The target is a SnoaL-like domain-containing protein from Bernardetia, or possibly one domain of it. Its site combines strands, helices and the surrounding loops, and the binder is a 125-residue nanobody. All structures and effects here come from a prediction model, and real binding may differ.

Target sequence: MEESEKKSITDFSLLHKNKEQTIQKRIELLYNSMSFSEGVEPNWSSFYDCFTSSAQFINANLDAPMCLDVHTFAQVLQNQIKEHSIPQLFTQEVSHRTQIFGKIAQRFSVFANKIELDGEPTTQGINSIQLICAKGNWLIQSISWYNERTDDKIPTMFL

Starting nanobody: QVQLQESGGGLVQAGGSLRLSCAASGRTFSTDTMGWFRKAPGKEREFVAAINLIRDTTYYADSVKGRFAFSRDNAKNTVYLQMNSLKPEDTAVYYCVAVATDEFPAPSGIPIRYWGQGTQVTVSS

Predicted complex (target, then binder):
């Protein structure tokens, strides 16, 4: 293998790993920004930084899916936290399947909600996430989510 | 509309046992998660135990592991918390809580939607 060809293969591999790492950190920031505990609210500034200006959330749990912009979603979530007096909730990604092509990516992200950070999941679901790379930044363009239920269990191979 | 009613609290000596019950009314017992929180005077509300009803998995706070056991009776829409080897530190108002997945948004930060009114547990030394 020629020296220049070996360097090209190394650069391609590094570029792909860089995209994967950047997307991974974006999703960690998303979930961490929505997590909260007593006296520590969600980090809404970090939350907004995850999204394009036109991003949408689609609640697929409803018979007629509800579509919200990022600002409205954050307000709904904050109001629910206040109204229900829940002391804490932590959200973590359990597993994912991510496909990247050029400046677009999709991530099928299995999430778990936990009352204790190191505890067992109390609820689980899937975020279907579409990402776009804009000016070197991987940003979320949409999230459609659906929660695990008795008649729609997450396959064990994804857990 | 789900209403949760706790019962089974009371006064007990240290080392004793109590069994809390939480009966749900108004809807089926098909919620995703049922659980127990407690509030002691001068302390923040704390997690005690939870069950994921879809996966039938249970979780306990470290302070109660091995002493408390969660169970359920689906026919009666009721969950139970068996509390053994009780300590004065367990003195609190115990609240039953429930989350129904189809009523809460994901992807995260899903608050507990339904709270019971609480039942007092007092453990004397």
């Amino acid at each position: 293998m020629e020296e220049s060809e070996k360097k090209s293969i190394t650069d391609f591999s590094l570029l792909h790993k860089n995209k994967e790492q950047t997307i991974q950190k974006r999703i960690e920031l998303l979930y961490n920004s929505m997590s909260f505990s007593e006296g520590v609210e969600p980090n809404w500034s970090s939350f907004y930084d995850c999204f394009t200006s036109s991003a949408q959330f689609i609640n697929a749990n409803l018979d007629a899916p509800m579509c919200l912009d990022v600002h409205t979603f954050a307000q709904v979530l904050q109001n629910q936290i206040k109204e229900h007096s829940i002391p804490q909730l932590f959200t973590q990604e359990v597993s994912h399947r991510t496909q990247i092509f050029g400046k677009i990516a999709q991530r099928f992200s299995v999430f778990a909600n936990k009352i204790e950070l190191d505890g067992e999941p109390t609820t689980q679901g899937i975020n279907s996430i579409q990402l776009i790379c804009a000016k070197g930044n991987w940003l979320i363009q949409s999230i459609s989510w659906y929660n695990e239920r008795t008649d729609d269990k997450i396959p064990t191979m994804f857990l | 509309q789900v209403q949760l009613q706790e019962s089974g609290g009371g006064l007990v000596q240290a080392g004793g046992s109590l069994r809390l019950s939480c009966a749900a009314s108004g809807r089926t017992f098909s919620t995703d998660t049922m659980g127990w929180f407690r509030k002691a005077p001068g302390k923040e509300r704390e997690f005690v135990a939870a069950i994921n009803l879809i996966r039938d998995t249970t979780y306990y706070a470290d302070s109660v592991k091995g002493r408390f056991a969660f169970s359920r009776d689906n026919a009666k829409n009721t969950v139970y918390l068996q509390m053994n080897s009780l300590k004065p530190e367990d003195t609190a108002v115990y609240y039953c809580v429930a989350v129904a997945t189809d009523e809460f948004p994901a992807p995260s930060g899903i608050p507990i939607r339904y709270w019971g009114q609480g039942t007092q547990v007092t453990v004397s030394s």

Numbering runs sequentially along each chain, without an antibody scheme. Substituted positions are always the binder's, and the residues they touch are the target's. The starting design is the first lead.

Problem. In CDR3, A106 hydrogen-bonds through its backbone to the target's W145, and S108 grazes M34, T91 and N113. What follows from A to G at position 106 and S to P at position 108?

Solution. Predicted affinity is essentially unchanged, and the lead stays. P108 rests against F57, F73 and W145, but the backbone bond goes, as does the contact of binder P107 with W145. Gains and losses may cancel.

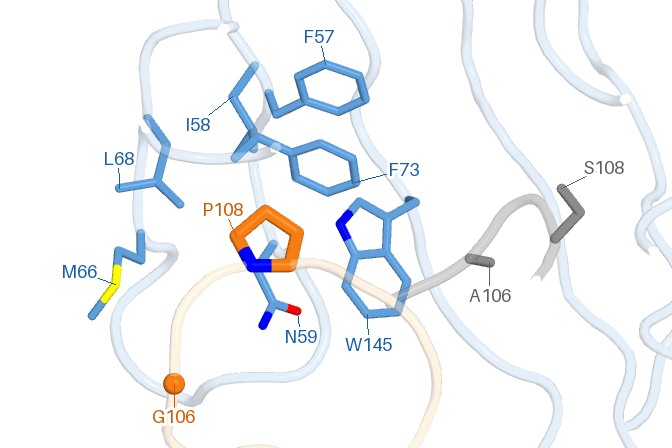
A to G at 106 and S to P at 108 near target F57, F73 and W145, with the old binder overlaid on the new pose, old side chains gray, new ones orange and target residues blue. The close-ups each come from a single predicted structure, whose polar contacts are dashed; the text goes by what most predictions agree on, which may be fewer bonds.

Problem. In CDR2, R55 forms a salt bridge with E148 and a hydrogen bond to the I154 backbone, while Y59 lies against E116, G119 and E120. How do R to P at position 55 and Y to F at position 59 fare?

Solution. The variant comes out behind in the prediction and has no reliable pose. Proline can make neither of arginine's bonds, a plausible but unisolated cause.

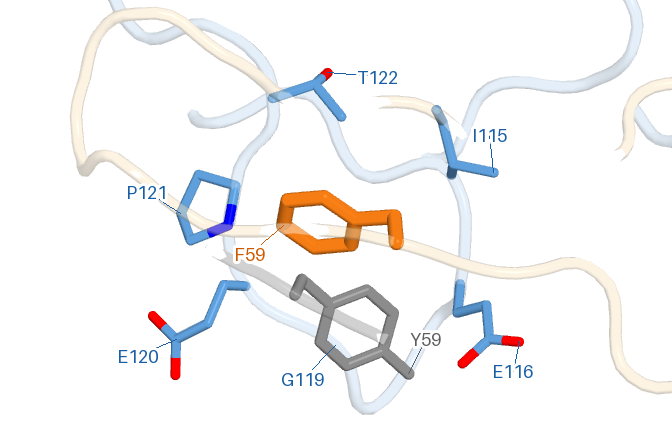
Y to F at 59, with target E116, G119 and E120.

Problem. Take R to Q at position 55, F to Y at position 104 and I to V at position 110. R55 pairs with E148, F104 brushes Q80, and I110 meets L89. What happens?

Solution. Predicted affinity decreases, and the model cannot place the binder with confidence. Glutamine is polar but uncharged, so the missing salt bridge is one suspect.

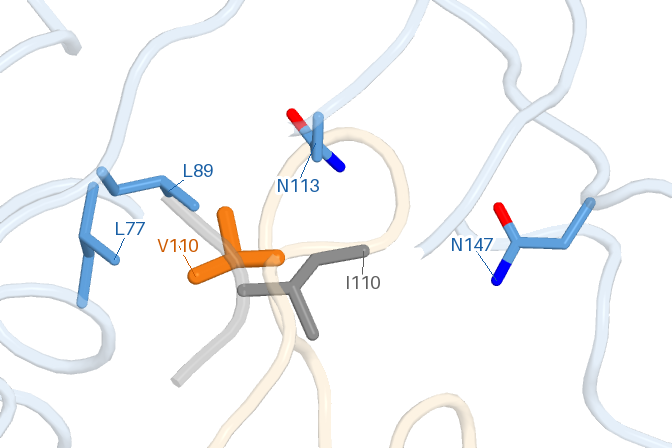
I to V at 110, with target L77 and L89.

Problem. The next trial makes R to W at position 55, S to I at position 108 and I to F at position 112. Besides the arginine's bonds, these residues offer only light contacts, S108 with M34, T91 and N113, and I112 with H84. What does the added hydrophobicity do?

Solution. The design underperforms in silico, again without a dependable pose. Each setback so far removes R55, which suggests that its charge matters.

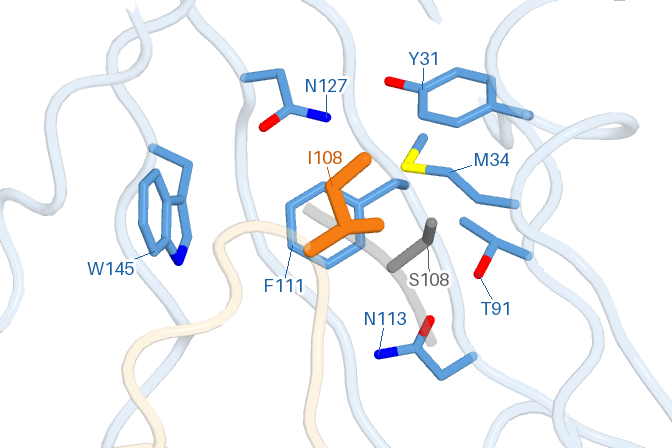
S to I at 108, with target M34, T91 and F111.

Problem. T101 sits against N147, and I112 skims H84. What comes of T to S at position 101 and I to V at position 112?

Solution. The prediction is level, so the starting design remains the current lead. S101 keeps its contact and adds a backbone hydrogen bond to N147, while V112 skims Q80 and H84. Both lost methyl groups seem dispensable.

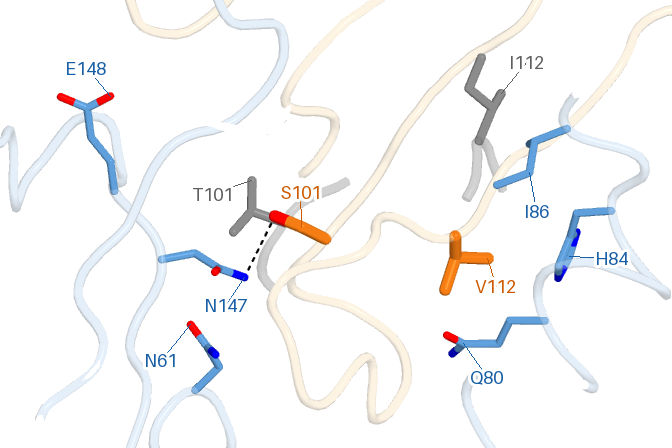
T to S at 101 and I to V at 112, with target N147, Q80 and H84.

Problem. Consider E to P at position 103, I to V at position 112 and R to A at position 113. E103 has no steady partner, I112 skims H84, and the backbone of R113 bonds to H84. Where does this land?

Solution. It comes out ahead in the prediction, and all three substitutions enter the current lead. A113 bonds backbone to backbone with H84 and touches I86, V112 settles against H84, and P103 grazes N59 and L62. A small residue at 113 may let the backbones meet, and proline may stiffen CDR3, but their shares cannot be separated.

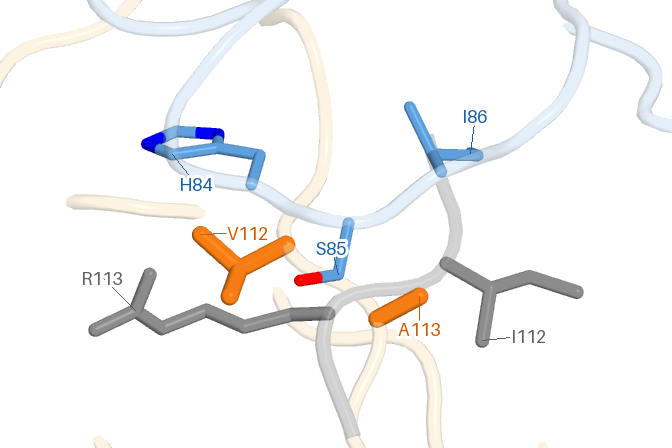
R to A at 113 and I to V at 112 beside target H84, S85 and I86, with the old binder overlaid on the new pose.

Problem. A106 now brushes Q80 and W145, and A113 holds H84 and I86. What about A to N at position 106 with A to R at position 113?

Solution. This is expected to be a weaker binder. N106 finds no steady partner, and R113 lies against I115 without the H84 bond. Binder T33, F37 and N52 also lose contacts, so the long arginine may shift the fit.

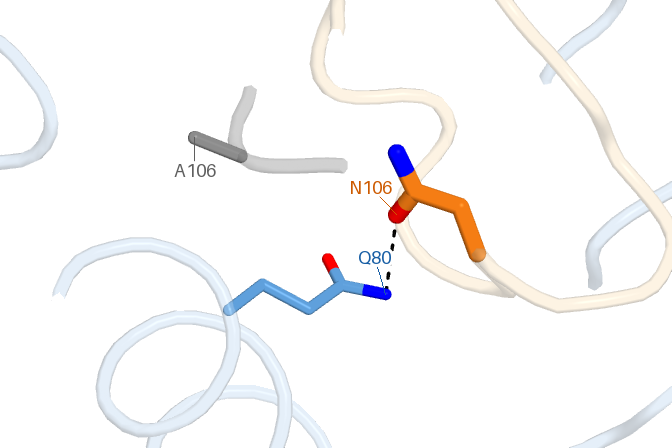
A to N at 106 near target Q80, with the old binder overlaid on the new pose.

Problem. I54 nestles against E148, R149 and K153, also bonding to K153 through its backbone, and V112 leans on H84. What is the effect of I to T at position 54 and V to G at position 112?

Solution. Predicted affinity decreases sharply, and no trustworthy pose emerges. Both substitutions remove nonpolar surface, and glycine may loosen the loop, so either could be responsible.

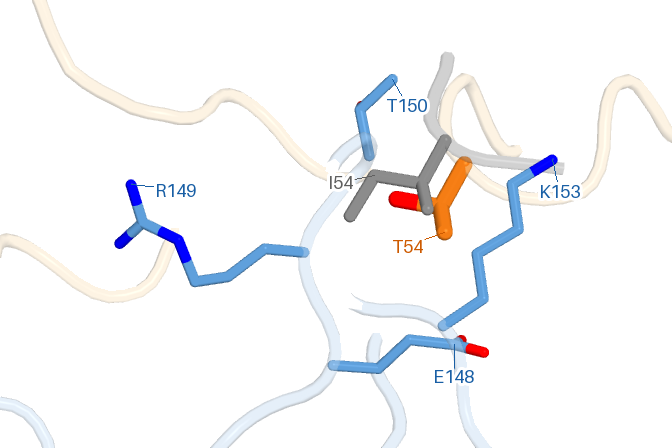
I to T at 54, with target E148, R149 and K153.

Problem. D32 in CDR1 touches T123, while V99 in CDR3 has no steady contact. How do D to N at position 32 and V to L at position 99 compare with the current lead?

Solution. The pair outperforms it in silico by a wide margin and is carried forward. N32 keeps T123 and bonds to the E148 backbone, L99 reaches I86 and T122, and binder F37 also gains I86. An amide probably suits the neighbourhood of acidic E148 better than a carboxylate, and leucine's length may close a gap. Neither is tested alone.

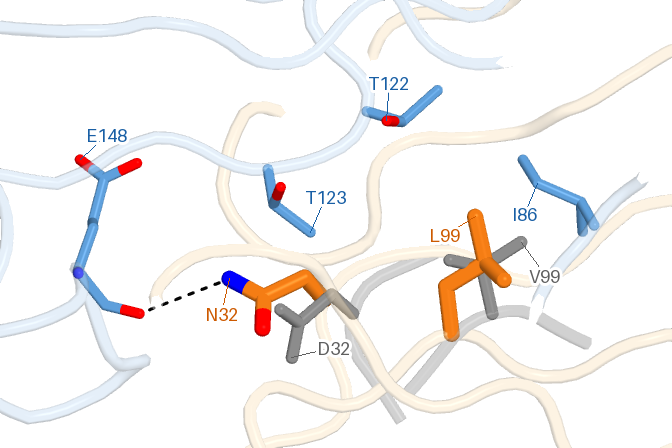
D to N at 32 and V to L at 99, with target I86, T122, T123 and E148.

Problem. P107 contacts N59, M66, V76 and W145, and G109 makes a backbone bond to the target's N113. What do P to M at position 107 and G to L at position 109 bring?

Solution. Predicted affinity increases, making this the current lead. L109 keeps the bond and fits among M34, F73, F111 and W145, M107 lies on L62 and M66, and binder S108 gains L77. Filling a hydrophobic pocket is a likely explanation, though methionine may share the credit.

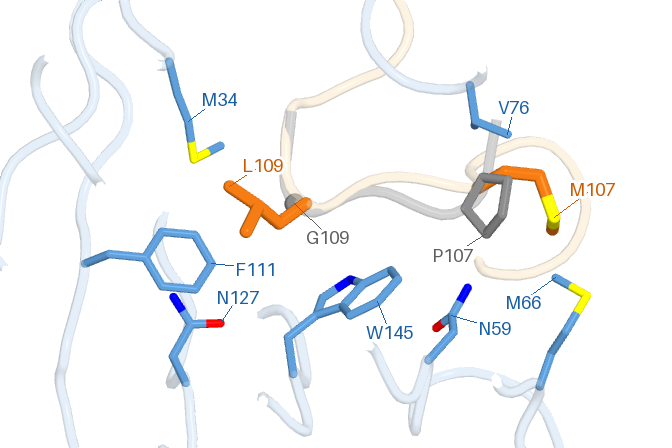
P to M at 107 and G to L at 109, with target M34, M66, F111 and W145.

Problem. T58 has no steady partner, whereas I110 touches F36, L77, Q80 and L89 and bonds to Q80 through its backbone. What results from T to N at position 58 and I to N at position 110?

Solution. The two designs are about even in silico, and the lead is kept. N58 just reaches E120. N110 retains L77, L89 and the Q80 bond, suggesting that similar size and an intact backbone bond can suffice here.

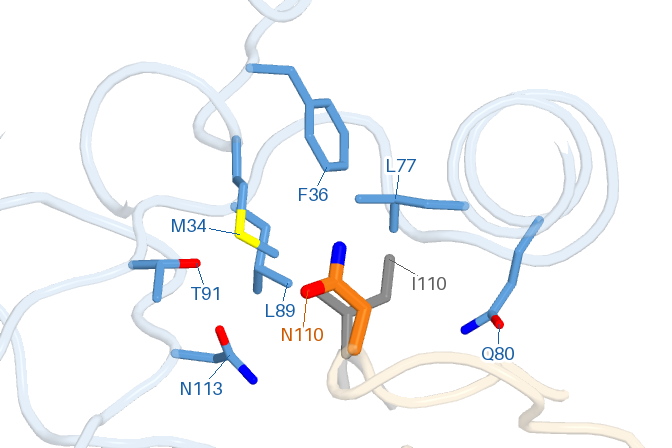
I to N at 110, with target F36, L77, Q80 and L89.

Problem. R to P at position 55 and Y to F at position 59 return on the current lead, where R55 holds E148 and I154, and Y59 touches E120. What is the answer in this setting?

Solution. The variant falls far behind in the prediction. F59 spreads over I115, E116, G119 and E120, but P55 has no steady contact, and binder N32 loses T123 and E148. R55 may anchor this whole edge of the interface.

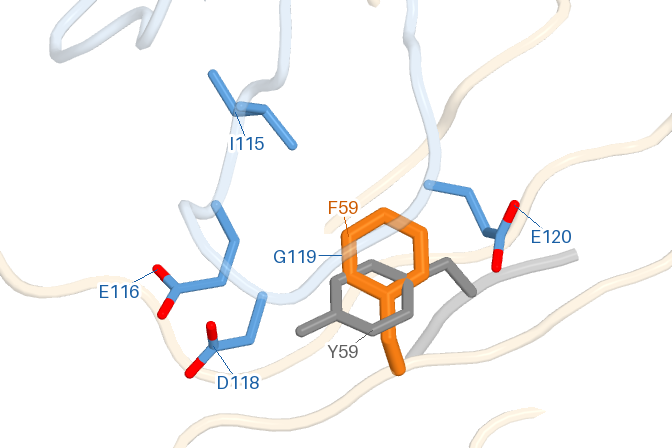
Y to F at 59, with target I115, E116, G119 and E120.

Problem. N32 engages T123 and the E148 backbone, and L109 sits among M34, F73, F111 and W145. What do N to Y at position 32 and L to G at position 109 do?

Solution. A weaker binder is expected. Y32 touches T123 and R149 but lacks the E148 bond, while G109 keeps only its backbone bond to N113. The emptied pocket and the lost bond could both contribute.

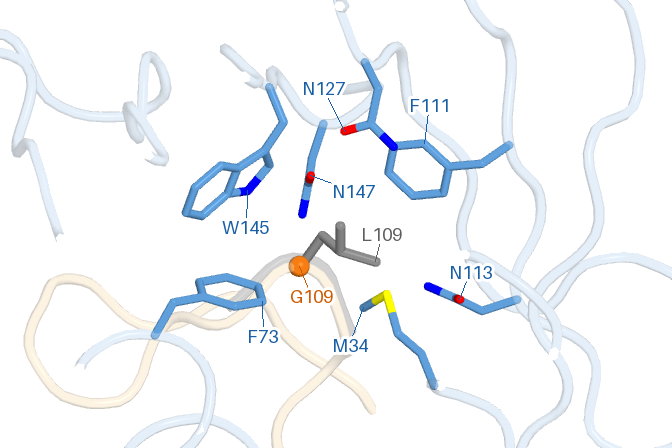
L to G at 109, with target M34, F73, F111 and W145.

Problem. T33 touches T122 and bonds to its backbone, and I110 lies among F36, L77, Q80 and L89. How does the model judge T to N at position 33 with I to F at position 110?

Solution. The variant underperforms the current lead in silico. N33 preserves the threonine's contacts and F110 adds M34 and I81, yet binder N32 loses its E148 bond, and binder S108 and P111 lose packing. The ring may be bulky enough to displace its neighbours.

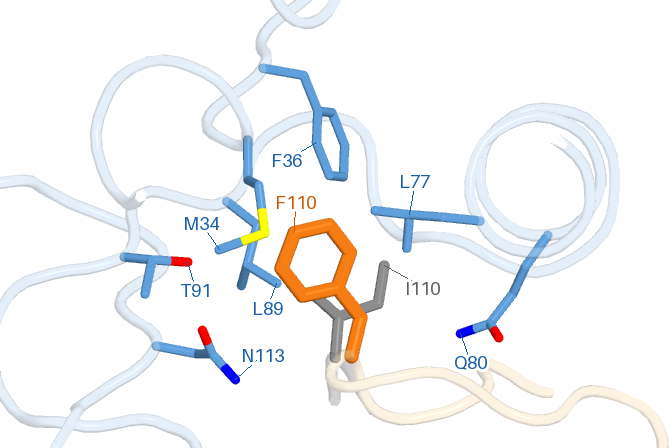
I to F at 110, with target M34, F36, L77 and L89.

Problem. Y59 rests on E120, and A113 touches S85 while pairing backbones with H84. What follows from Y to W at position 59 and A to R at position 113?

Solution. Predicted affinity drops steeply, and the pose is too uncertain to supply contacts. Arginine at 113 accompanies a setback once more, though tryptophan's bulk could also be at fault.

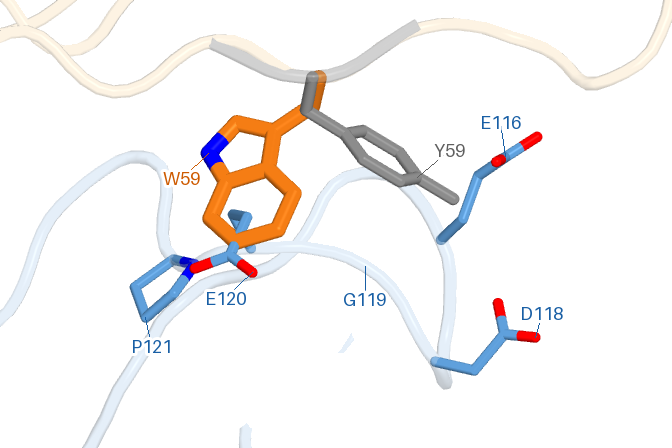
Y to W at 59 near target E116, G119 and E120, with the variant overlaid on the earlier design's pose.

Problem. T31 grazes T150. P111 touches L89, N113 and T123, and its backbone bonds to Q80. What happens with T to N at position 31 and P to N at position 111?

Solution. This is expected to be a much weaker binder. N31 has no steady partner, and N111 gains a hydrogen bond to T123 but gives up Q80, L89 and N113. Binder T101 and P103 lose contacts too, so proline probably helps hold CDR3 in shape.

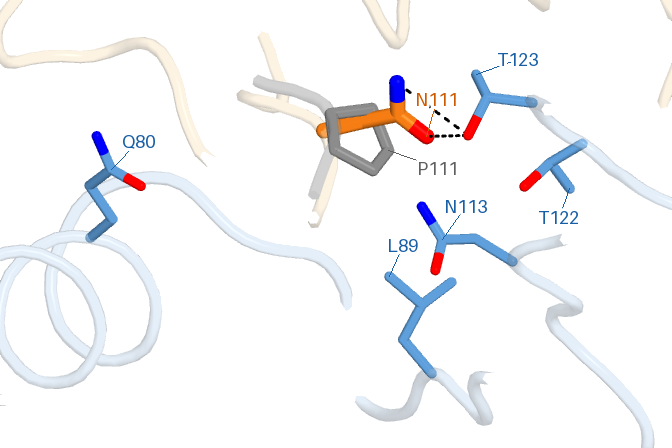
P to N at 111, with target Q80, L89, N113 and T123.

Problem. Take N to R at position 32, Y to D at position 59 and A to L at position 113. The old residues engage T123 and E148, E120, and H84 and S85, respectively. Which way does the prediction move?

Solution. The design comes out far behind in the prediction. R32 keeps the E148 bond but brings positive charge close to R149, and D59 bonds to the E120 backbone. L113 touches I86, which binder F37 and L99 lose. Charge repulsion and crowding are both plausible.

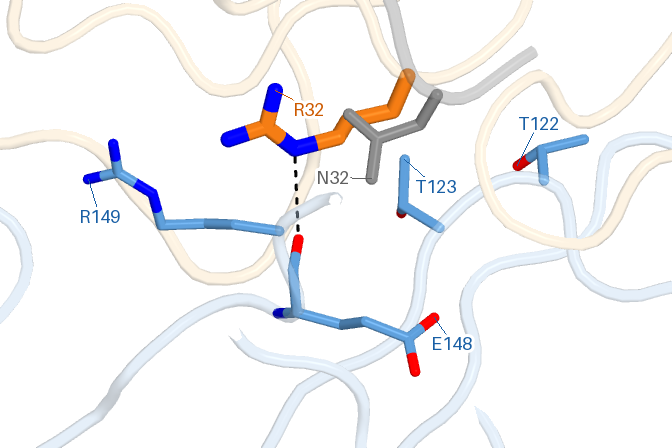
N to R at 32, with target T123, E148 and R149.

Problem. V97 brushes I86, while L109 occupies its pocket and bonds through its backbone to N113. What comes of V to Y at position 97 and L to I at position 109?

Solution. Predicted affinity decreases. Y97 gains I86 and I115. I109 keeps F73 and W145 but trades M34 and F111 for V76 and L77, and its backbone bond moves to Q80. Isoleucine's earlier branch may suit the pocket less well, or tyrosine may push the loop aside.

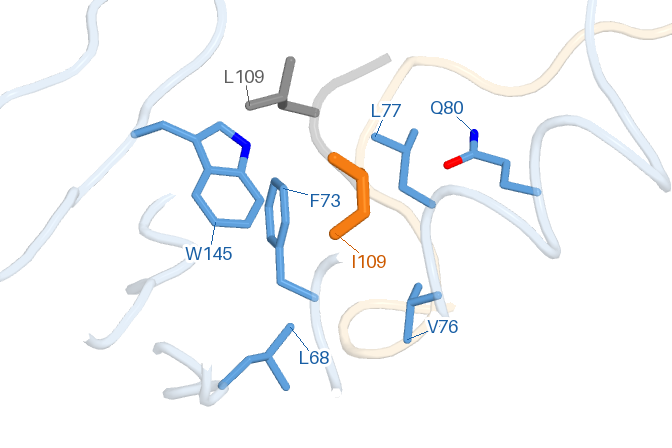
L to I at 109 near target F73, V76, L77 and W145, with the old binder overlaid on the new pose.

The best design overall is the lead from trial 10, expected to be a far stronger binder than the start, with a confidently modelled interface. It carries D to N at position 32, V to L at 99, E to P at 103, P to M at 107, G to L at 109, I to V at 112 and R to A at 113.

Final nanobody: QVQLQESGGGLVQAGGSLRLSCAASGRTFSTNTMGWFRKAPGKEREFVAAINLIRDTTYYADSVKGRFAFSRDNAKNTVYLQMNSLKPEDTAVYYCVALATDPFPAMSLIPVAYWGQGTQVTVSS

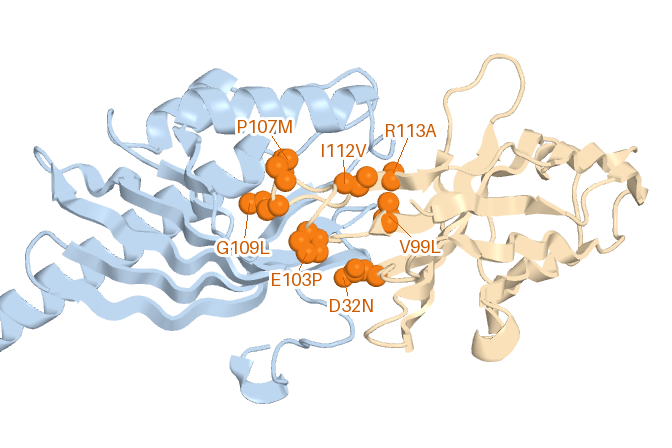
The final complex, with the target pale blue, the binder pale orange and side chains that differ from the start as orange spheres.

What does this target want from a binder? The predictions favor a CDR3 that buries hydrophobic side chains, with leucine at 109 among the target's M34, F73, F111 and W145, methionine at 107 on L62 and M66, and leucine at 99 against I86 and T122. They also favor a medium-sized residue at 110 and proline at 111, both bonding through the backbone to Q80, and a small residue at 113 beside H84. Around the target's E148, they prefer a neutral amide at 32, isoleucine at 54 and arginine at 55, with tyrosine kept at 59 against E120.

Designs fare worse in the model when they lose the R55 salt bridge, empty the pocket at 109, put positive charge at 32 near the target's R149, or add bulk at 110 or 113. Every trial combines substitutions, so these single-position preferences remain inferences.